The target is acylphosphatase from Pyrobaculum aerophilum.

Target sequence: MEMARAHVFIRGKVQGVFFRQSMKEVAMRNGVKGWVRNRSDGKTVEAVLEGPRDAVMKVLEWARIGPPGARVEDIEVQWEEYKGEFKDFKILPTV

Starting antibody Fv, numbered sequentially along each chain: VH: QVQLVQSGGGVVQPRRSLRLSCAASGFTFSDYNMHWVRQAPGKGLEWVAVILPKYGFTYYADSVKGRFTVSRDNSKNTLYLQMNSLRAEDTSVYYCARGPQDYSDSDYLGYYFDTWGQGTLVTVSS VL: QPVLTQPPSASGSPGQRVTISCSGSSSNIGSAGVNWYQQLPGTAPKLLIYSNNKRPSGVPDRFSGSKSGTSASLAISGLQSEDEAVYYCAAPDISLNDAEVFGGGTKLTVL

Co-folded model of the target and the binder:
Amino acid sequence: MEMARAHVFIRGKVQGVFFRQSMKEVAMRNGVKGWVRNRSDGKTVEAVLEGPRDAVMKVLEWARIGPPGARVEDIEVQWEEYKGEFKDFKILPTV
Amino acid sequence: QVQLVQSGGGVVQPRRSLRLSCAASGFTFSDYNMHWVRQAPGKGLEWVAVILPKYGFTYYADSVKGRFTVSRDNSKNTLYLQMNSLRAEDTSVYYCARGPQDYSDSDYLGYYFDTWGQGTLVTVSS
Amino acid sequence: QPVLTQPPSASGSPGQRVTISCSGSSSNIGSAGVNWYQQLPGTAPKLLIYSNNKRPSGVPDRFSGSKSGTSASLAISGLQSEDEAVYYCAAPDISLNDAEVFGGGTKLTVL
Repeated sequence: MEMARAHVFIRGKVQGVFFRQSMKEVAMRNGVKGWVRNRSDGKTVEAVLEGPRDAVMKVLEWARIGPPGARVEDIEVQWEEYKGEFKDFKILPTV
Repeated sequence: QVQLVQSGGGVVQPRRSLRLSCAASGFTFSDYNMHWVRQAPGKGLEWVAVILPKYGFTYYADSVKGRFTVSRDNSKNTLYLQMNSLRAEDTSVYYCARGPQDYSDSDYLGYYFDTWGQGTLVTVSS
Repeated sequence: QPVLTQPPSASGSPGQRVTISCSGSSSNIGSAGVNWYQQLPGTAPKLLIYSNNKRPSGVPDRFSGSKSGTSASLAISGLQSEDEAVYYCAAPDISLNDAEVFGGGTKLTVL
């Protein structure tokens, strides 16, 4: 099973619409670990996703649409070396 | 045409349970976020919970988390609020409300409630 | 205590213009659109303004909304006796996991 790590920046109308909370649920249902947070620019959700490559891709596929009320305009994915450093998936404070 | 008709309220003792119902008509119920909002007597509005379409994700206000459960039955076009371990401070008129559809316009910022049920009074008293 | 701050009351005469303020923070009004709800006595709230300044179908253009920084304002021009109601501002709050937060309401009296 190929393990993957993605550092993700999701841009658009993605804050204030349950995006972070929904990503946490999707990640947990797919066995993906890491974190998600808002950026202080008001238009970016940032995440790190770790897990089986297929599972990470499923979370990314969901993220292209997001929850109802979101409008995802852009996703930037930076693939990184898998570290296995996370035990769960957390919502972190806005930065 | 778009309607939300509520039922299930009443007077109940503390630590007991009650289930509220909200019957929807005039729209494709399964496409919409559905919310509960409450208003204590003589007070303002407080958001309680949401259930999203498709995957059924649910989110709650801290004041009710762990005690209330929102659910939906798309085959009956009905939204529910199961309220357990009721407290005196839960006394309120409870409104169901329709939130955004799967897709919104380009200027959409957050969410809002475009249709409200008529409200159901829940009184928690000994 | 309500998360958003509104004056508890406002008043005006028929035909006049009235404004109702709403003050929040960077986690709500500063980060998300502001919604306004009208609640007539004994009735459910009704959406009046969404996304700062948008009117749903059927809301007359004498109702308008605006936002600056962490504050918002509802303006009602051509005031009518039927406008006597309680007005609530609302917005999602990102520090409360996107829960909707409301102002305490402003009771508008038409003199």

All structures and binding effects described here are computed predictions, not experimental measurements.

## Trial 1: VH F57Q and D105F

With F57Q in CDR-H2 and D105F in CDR-H3, the antibody is predicted to bind worse than the starting design. VH Phe57 lies along a target helix, against Ser22, Glu25, Val26 and Arg29, whereas glutamine keeps only Glu25. VH Phe105, like the aspartate it replaces, merely grazes target Arg71. Losing the ring's broad contact with the helix is the likelier cause, though the edits are not tested separately. Neither is kept.

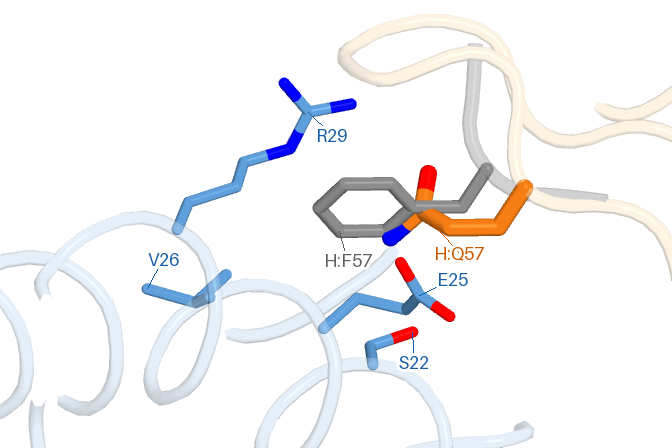
VH F57Q beside target Ser22, Glu25, Val26 and Arg29, with the old side chain in gray, the new one in orange and target residues in blue. Only one of the repeated predictions is pictured each time, with dashes for its possible hydrogen bonds; the description keeps to bonds found in a majority of the models.

## Trial 2: VH F57H and P100I

Pairing F57H with P100I in CDR-H3 has a strongly negative predicted effect. The antibody can no longer be placed reliably on the target, so there are no new contacts to read. Histidine is smaller and more polar than phenylalanine and may cover the helix poorly. VH Pro100 only brushes target Pro68 and Gly69, but its rigid backbone could help shape CDR-H3.

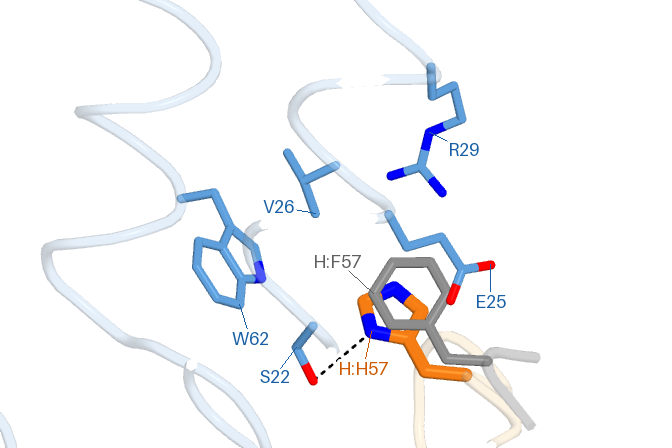
VH F57H with target Ser22, Glu25, Val26, Arg29 and Trp62.

## Trial 3: VL I94F and D98N

Two CDR-L3 edits, I94F and D98N, make predicted affinity decrease sharply and leave the binding geometry uncertain. In the starting design, VL Asp98 forms a salt bridge with target Arg20 and hydrogen bonds to the backbone of target Val17 and Phe18. Asparagine has a similar shape but lacks the negative charge that suits this site. VL Ile94 bonds to the same arginine through its backbone, which a bulkier side chain might also disturb.

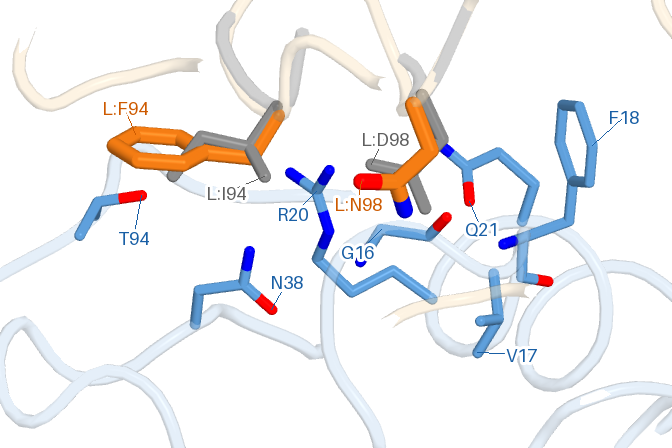
VL D98N and I94F overlaid on the earlier design's pose, near target Gly16, Val17, Phe18, Arg20 and Gln21.

## Trial 4: VH H35L

The single edit H35L in CDR-H1 is predicted to bind far worse, and no dependable pose emerges. VH His35 makes only glancing contact with target Phe18, too little to explain the result. This position usually sits near the junction of VH and VL, so the histidine may support the shape of the binding site.

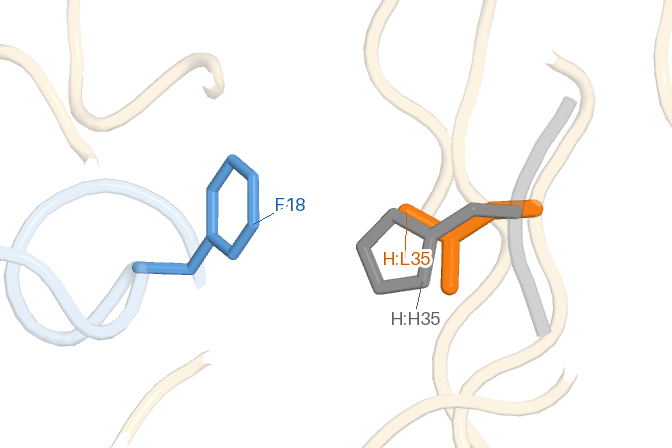
VH H35L next to target Phe18.

## Trial 5: VH Y103S and S104G

With Y103S and S104G in CDR-H3, the modelled interface improves, and this becomes the best design so far. The contacts offer no clear reason. VH residue 103 has no stable contact before or after, and Gly104 gives up the serine's faint contact with target Gly69 and Arg71. A backbone hydrogen bond from VH Ser106 to target Lys13 also disappears. Smaller residues and a more flexible backbone may let the loop settle more comfortably.

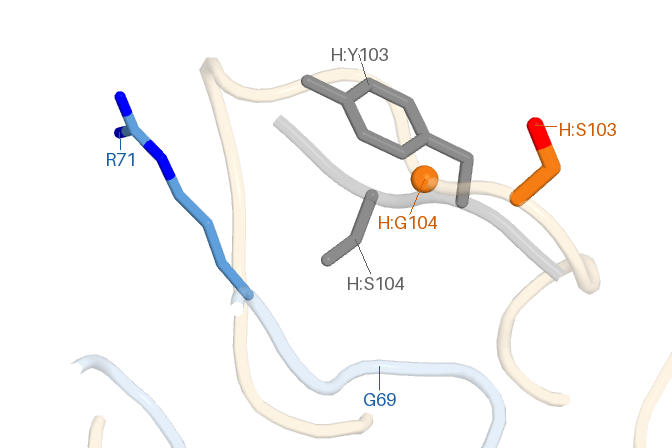
VH Y103S and S104G with target Gly69 and Arg71.

## Trial 6: VH P53Y and S106R

Adding P53Y in CDR-H2 and S106R in CDR-H3 leaves predicted affinity essentially unchanged, and the pair is not carried forward. VH Tyr53 retains the proline's contact with target Pro68, reaches Pro67 and hydrogen bonds to Trp62. Meanwhile, VH Arg106 loses the packing and backbone hydrogen bond that serine now makes with target Arg71. The antibody also shifts on the target, and the gains and losses plausibly cancel.

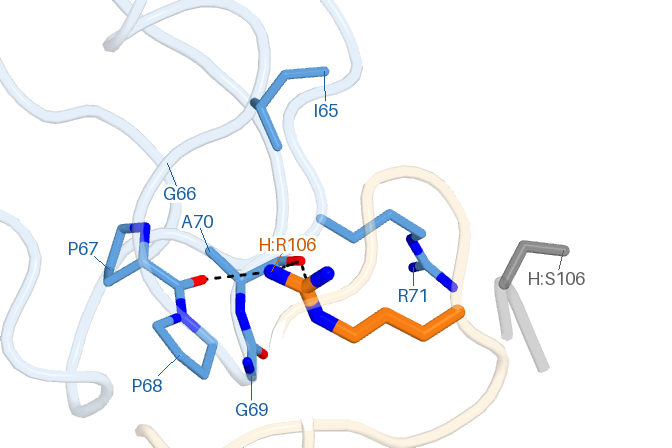
VH S106R beside the target stretch from Ile65 to Arg71.

## Trial 7: VH Y55R and G110L

The predicted effect of Y55R in CDR-H2 together with G110L in CDR-H3 is strongly negative, with no trustworthy placement of the antibody. Both original residues hydrogen bond through their backbones, VH Tyr55 to target Arg29 and VH Gly110 to target Gly69. Leucine may crowd a close approach that glycine allows, while the new arginine could repel target Arg29. Either might account for the loss.

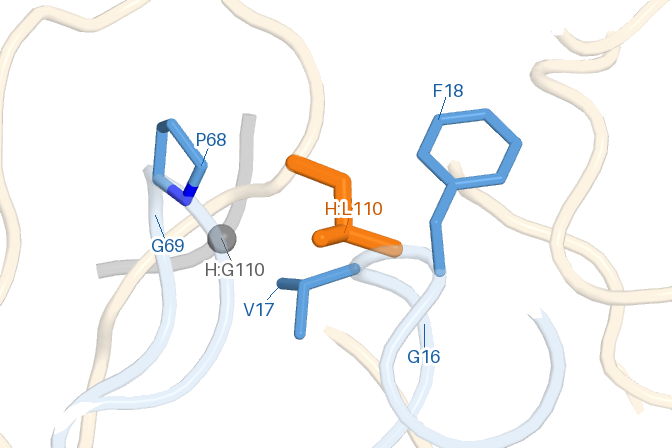
VH G110L superimposed on the earlier design's pose, with target Gly16, Val17, Phe18, Pro68 and Gly69.

## Trial 8: VH Y111K

When Y111K is made alone in CDR-H3, the modelled interface deteriorates severely. VH Tyr111 rests against target Gly16 and Phe18, and lysine retains only the latter. VH Trp47 also loses touch with that phenylalanine, and VH Tyr59 drops a hydrogen bond to target Ser22. A flexible, charged chain appears to be a poor substitute for an aromatic ring beside this hydrophobic target residue.

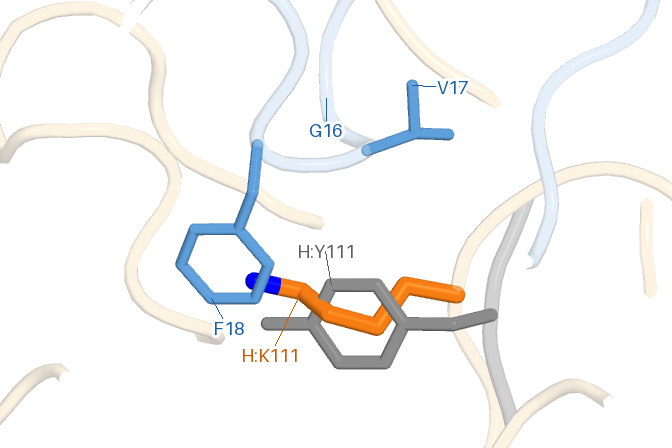
VH Y111K with target Gly16, Val17 and Phe18.

## Trial 9: VH P100Y

Predicted affinity decreases with P100Y in CDR-H3. In the best design so far, VH Pro100 sits against target Pro68 and Gly69, but the larger tyrosine finds no lasting contact. Its surroundings rearrange too: VH Gln101 picks up target Gly69, while VH Asn33 loses target Pro68. The compact proline probably fits this target loop in a way that extra bulk cannot reproduce.

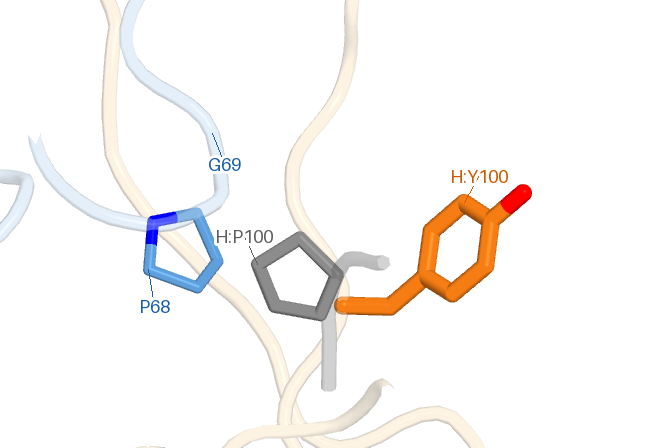
VH P100Y near target Pro68 and Gly69.

## Trial 10: VH Q101Y and Y111D

The variant carrying Q101Y and Y111D in CDR-H3 is predicted to bind much worse, and its pose is unresolved. VH Gln101 only skims target Pro68 and Gly69, whereas Y111D removes a ring from target Gly16 and Phe18 and substitutes a charge that is costly to bury. Trial 8 makes Y111D the stronger suspect, although Q101Y may contribute.

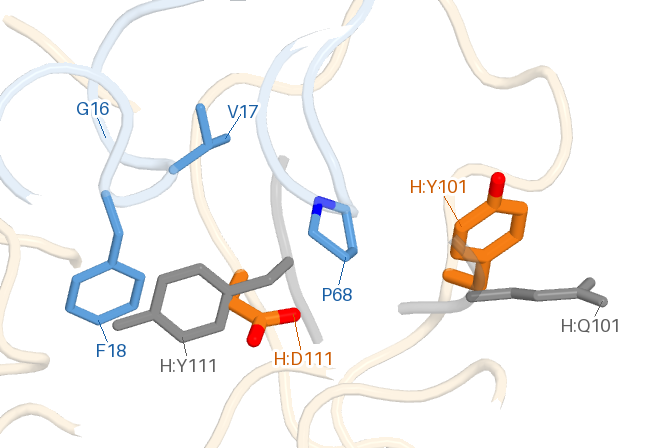
VH Y111D and Q101Y with target Gly16, Val17, Phe18 and Pro68.

## Trial 11: VH L109Y

Predicted affinity increases with L109Y in CDR-H3, which joins Y103S and S104G in the best design so far. VH Leu109 touches target Lys13 and Arg71, both on strands, while tyrosine keeps only Lys13. The gain belongs to this edit, but no added contact explains it. One possibility is that a flat ring with a polar tip suits the lysine's long, charged side chain better than leucine does.

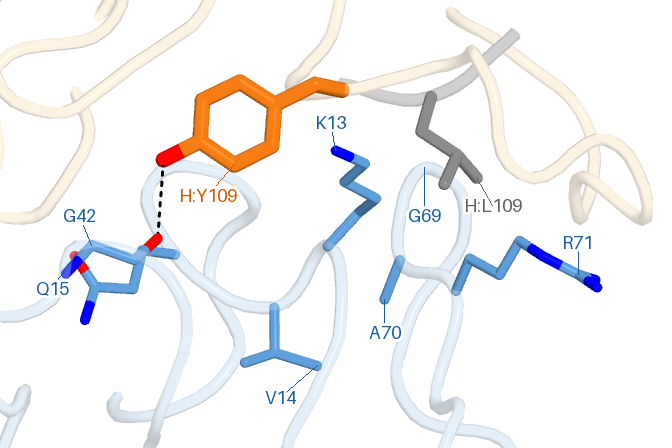
VH L109Y with target residues including Lys13, Gln15, Gly69 and Arg71.

## Trial 12: VH G110Y and Y111R

The neighbouring CDR-H3 edits G110Y and Y111R have a large negative predicted effect. VH Tyr110 gains nothing from its size, only brushing target Val17 as glycine already does. VH Arg111 holds on to target Phe18 but loses Gly16, just as lysine does in trial 8. This fits a preference for an uncharged ring at VH position 111, though bulk at 110 could also hurt.

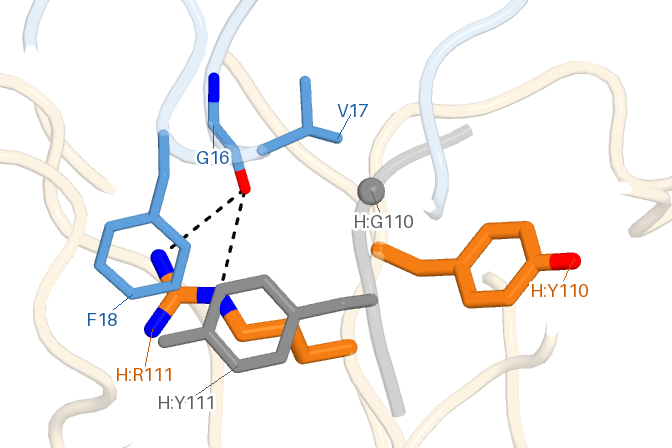
VH Y111R and G110Y beside target Gly16, Val17 and Phe18.

## Trial 13: VH L52F

With L52F in CDR-H2, the design is predicted to bind worse. Phenylalanine preserves the leucine's contact with target Pro68 and also reaches target Phe18. However, VH Tyr59 loses a hydrogen bond to target Ser22, and VH Tyr111 moves off target Gly16. The larger ring seems to gain its contact at the expense of its neighbours' fit.

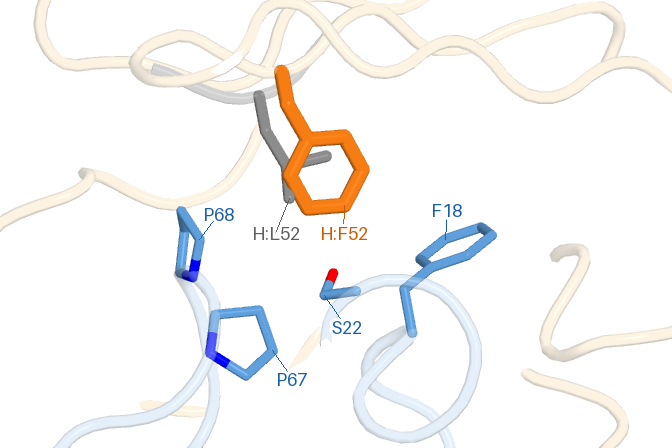
VH L52F among target Phe18, Ser22, Pro67 and Pro68.

## Trial 14: VH L52V

At the same position, L52V makes the modelled interface deteriorate sharply. The shorter valine no longer reaches target Pro68 and scarcely meets Ser22. VH Phe57 trades target Ser22 and Glu25 for Gln21, and VH Trp47 loses target Phe18. Since both a larger and a smaller hydrophobic residue fare worse, leucine's particular size and shape appear to matter.

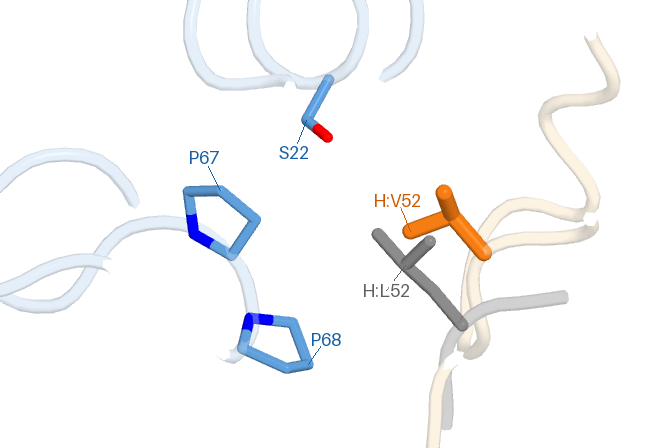
VH L52V with target Ser22, Pro67 and Pro68.

## Trial 15: VH F57K

The CDR-H2 edit F57K brings a steep decrease in predicted affinity. Lysine touches target Glu25 and hydrogen bonds to the backbone of Ser22, but gives up the ring's packing against Ser22, Val26 and Arg29. VH Tyr59 also loses its hydrogen bonds to target Ser22. A positive charge near a glutamate looks attractive, yet this face of the helix seems to favor a broad nonpolar partner.

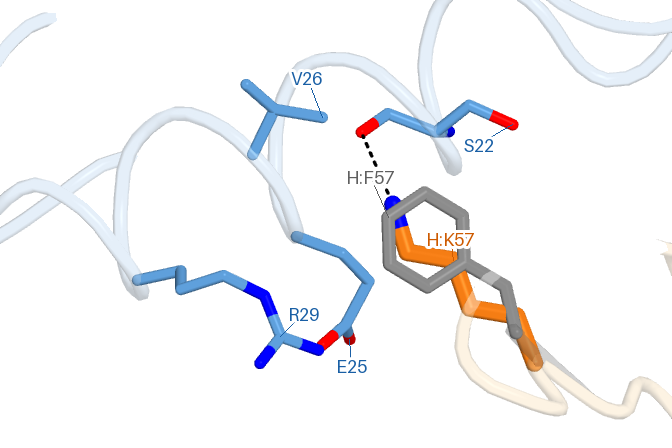
VH F57K alongside target Ser22, Glu25, Val26 and Arg29.

## Trial 16: VH L52R and Y59R

Combining L52R and Y59R in CDR-H2 gives a design predicted to bind far worse, with no reliable bound arrangement. VH Tyr59 normally does two jobs, packing against target Phe18 and Gln21 while hydrogen bonding to Gln21 and Ser22. Arginine is unlikely to reproduce that geometry, and L52R adds another charge where leucine meets target Pro68. Their effects cannot be separated.

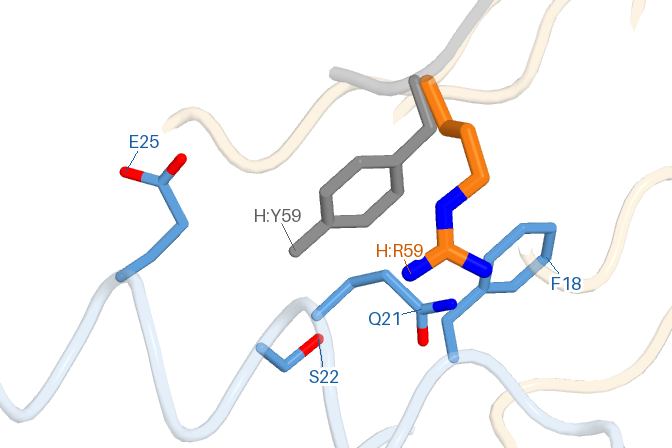
VH Y59R placed on the earlier design's pose, with target Phe18, Gln21, Ser22 and Glu25.

## Trial 17: VH P53S and VL A32L

The predicted effect of P53S in CDR-H2 together with A32L in CDR-L1 is positive, and both are kept. VL Leu32 reaches target Gly16, where alanine has no stable contact, although VH Tyr111 and VL Pro92 lose that glycine. VH Ser53 largely releases target Pro68, but VH Lys54 now packs against it and VH Asn33 hydrogen bonds to its backbone. VH Asp102 also gains a salt bridge to target Arg71. The benefit could come from the leucine's reach, a less constrained CDR-H2, or both.

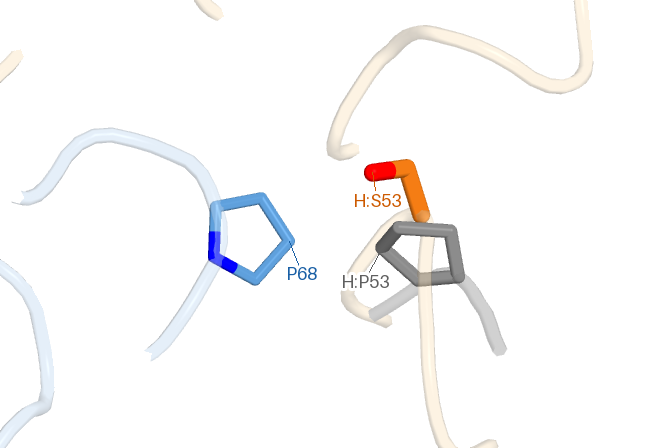
VH P53S next to target Pro68.

## The final design

The best design overall comes from trial 17 and carries VH P53S, Y103S, S104G and L109Y with VL A32L. It is predicted to bind far better than the starting antibody, and its interface is modelled with confidence.

Final sequences: VH: QVQLVQSGGGVVQPRRSLRLSCAASGFTFSDYNMHWVRQAPGKGLEWVAVILSKYGFTYYADSVKGRFTVSRDNSKNTLYLQMNSLRAEDTSVYYCARGPQDSGDSDYYGYYFDTWGQGTLVTVSS VL: QPVLTQPPSASGSPGQRVTISCSGSSSNIGSLGVNWYQQLPGTAPKLLIYSNNKRPSGVPDRFSGSKSGTSASLAISGLQSEDEAVYYCAAPDISLNDAEVFGGGTKLTVL

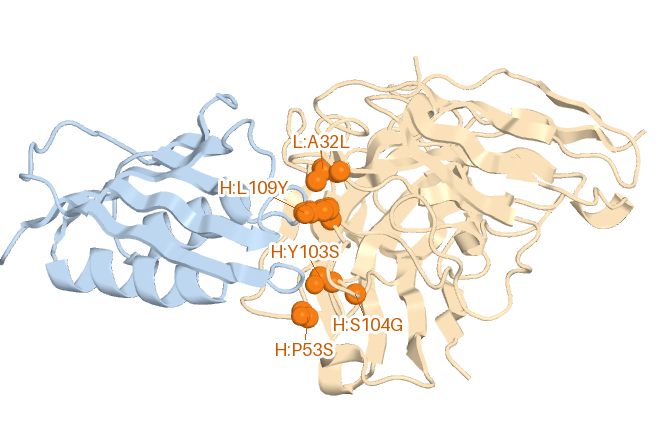
The whole final complex, with the target in pale blue, the antibody in pale orange and side chains that differ from the start as orange spheres.

## What this target wants from a binder

The predictions favor aromatic and hydrophobic residues around target Phe18, supplied by VH Trp47, Val50, Tyr59 and Tyr111. Beside them, the acidic VL Asp98 engages the target loop's backbone and Arg20, although it is only ever changed as part of a pair. Along the target helix, the preferred partners are the nonpolar ring of VH Phe57 and the hydrogen-bonding VH Tyr59. Against target Pro68, leucine is the best fit tried at VH position 52.

Predicted gains come from around this core. Tyrosine is favored at VH 109, as are two pairs whose members are not tested alone: small residues at VH 103 and 104, and serine at VH 53 with leucine at VL 32.

The predictions argue against charge at VH 111, polar or charged replacements at VH 57, resizing VH Leu52 and, less certainly, adding bulk at VH Gly110. They also favor keeping VH His35 and Pro100, which seem to matter more than their modest contacts suggest.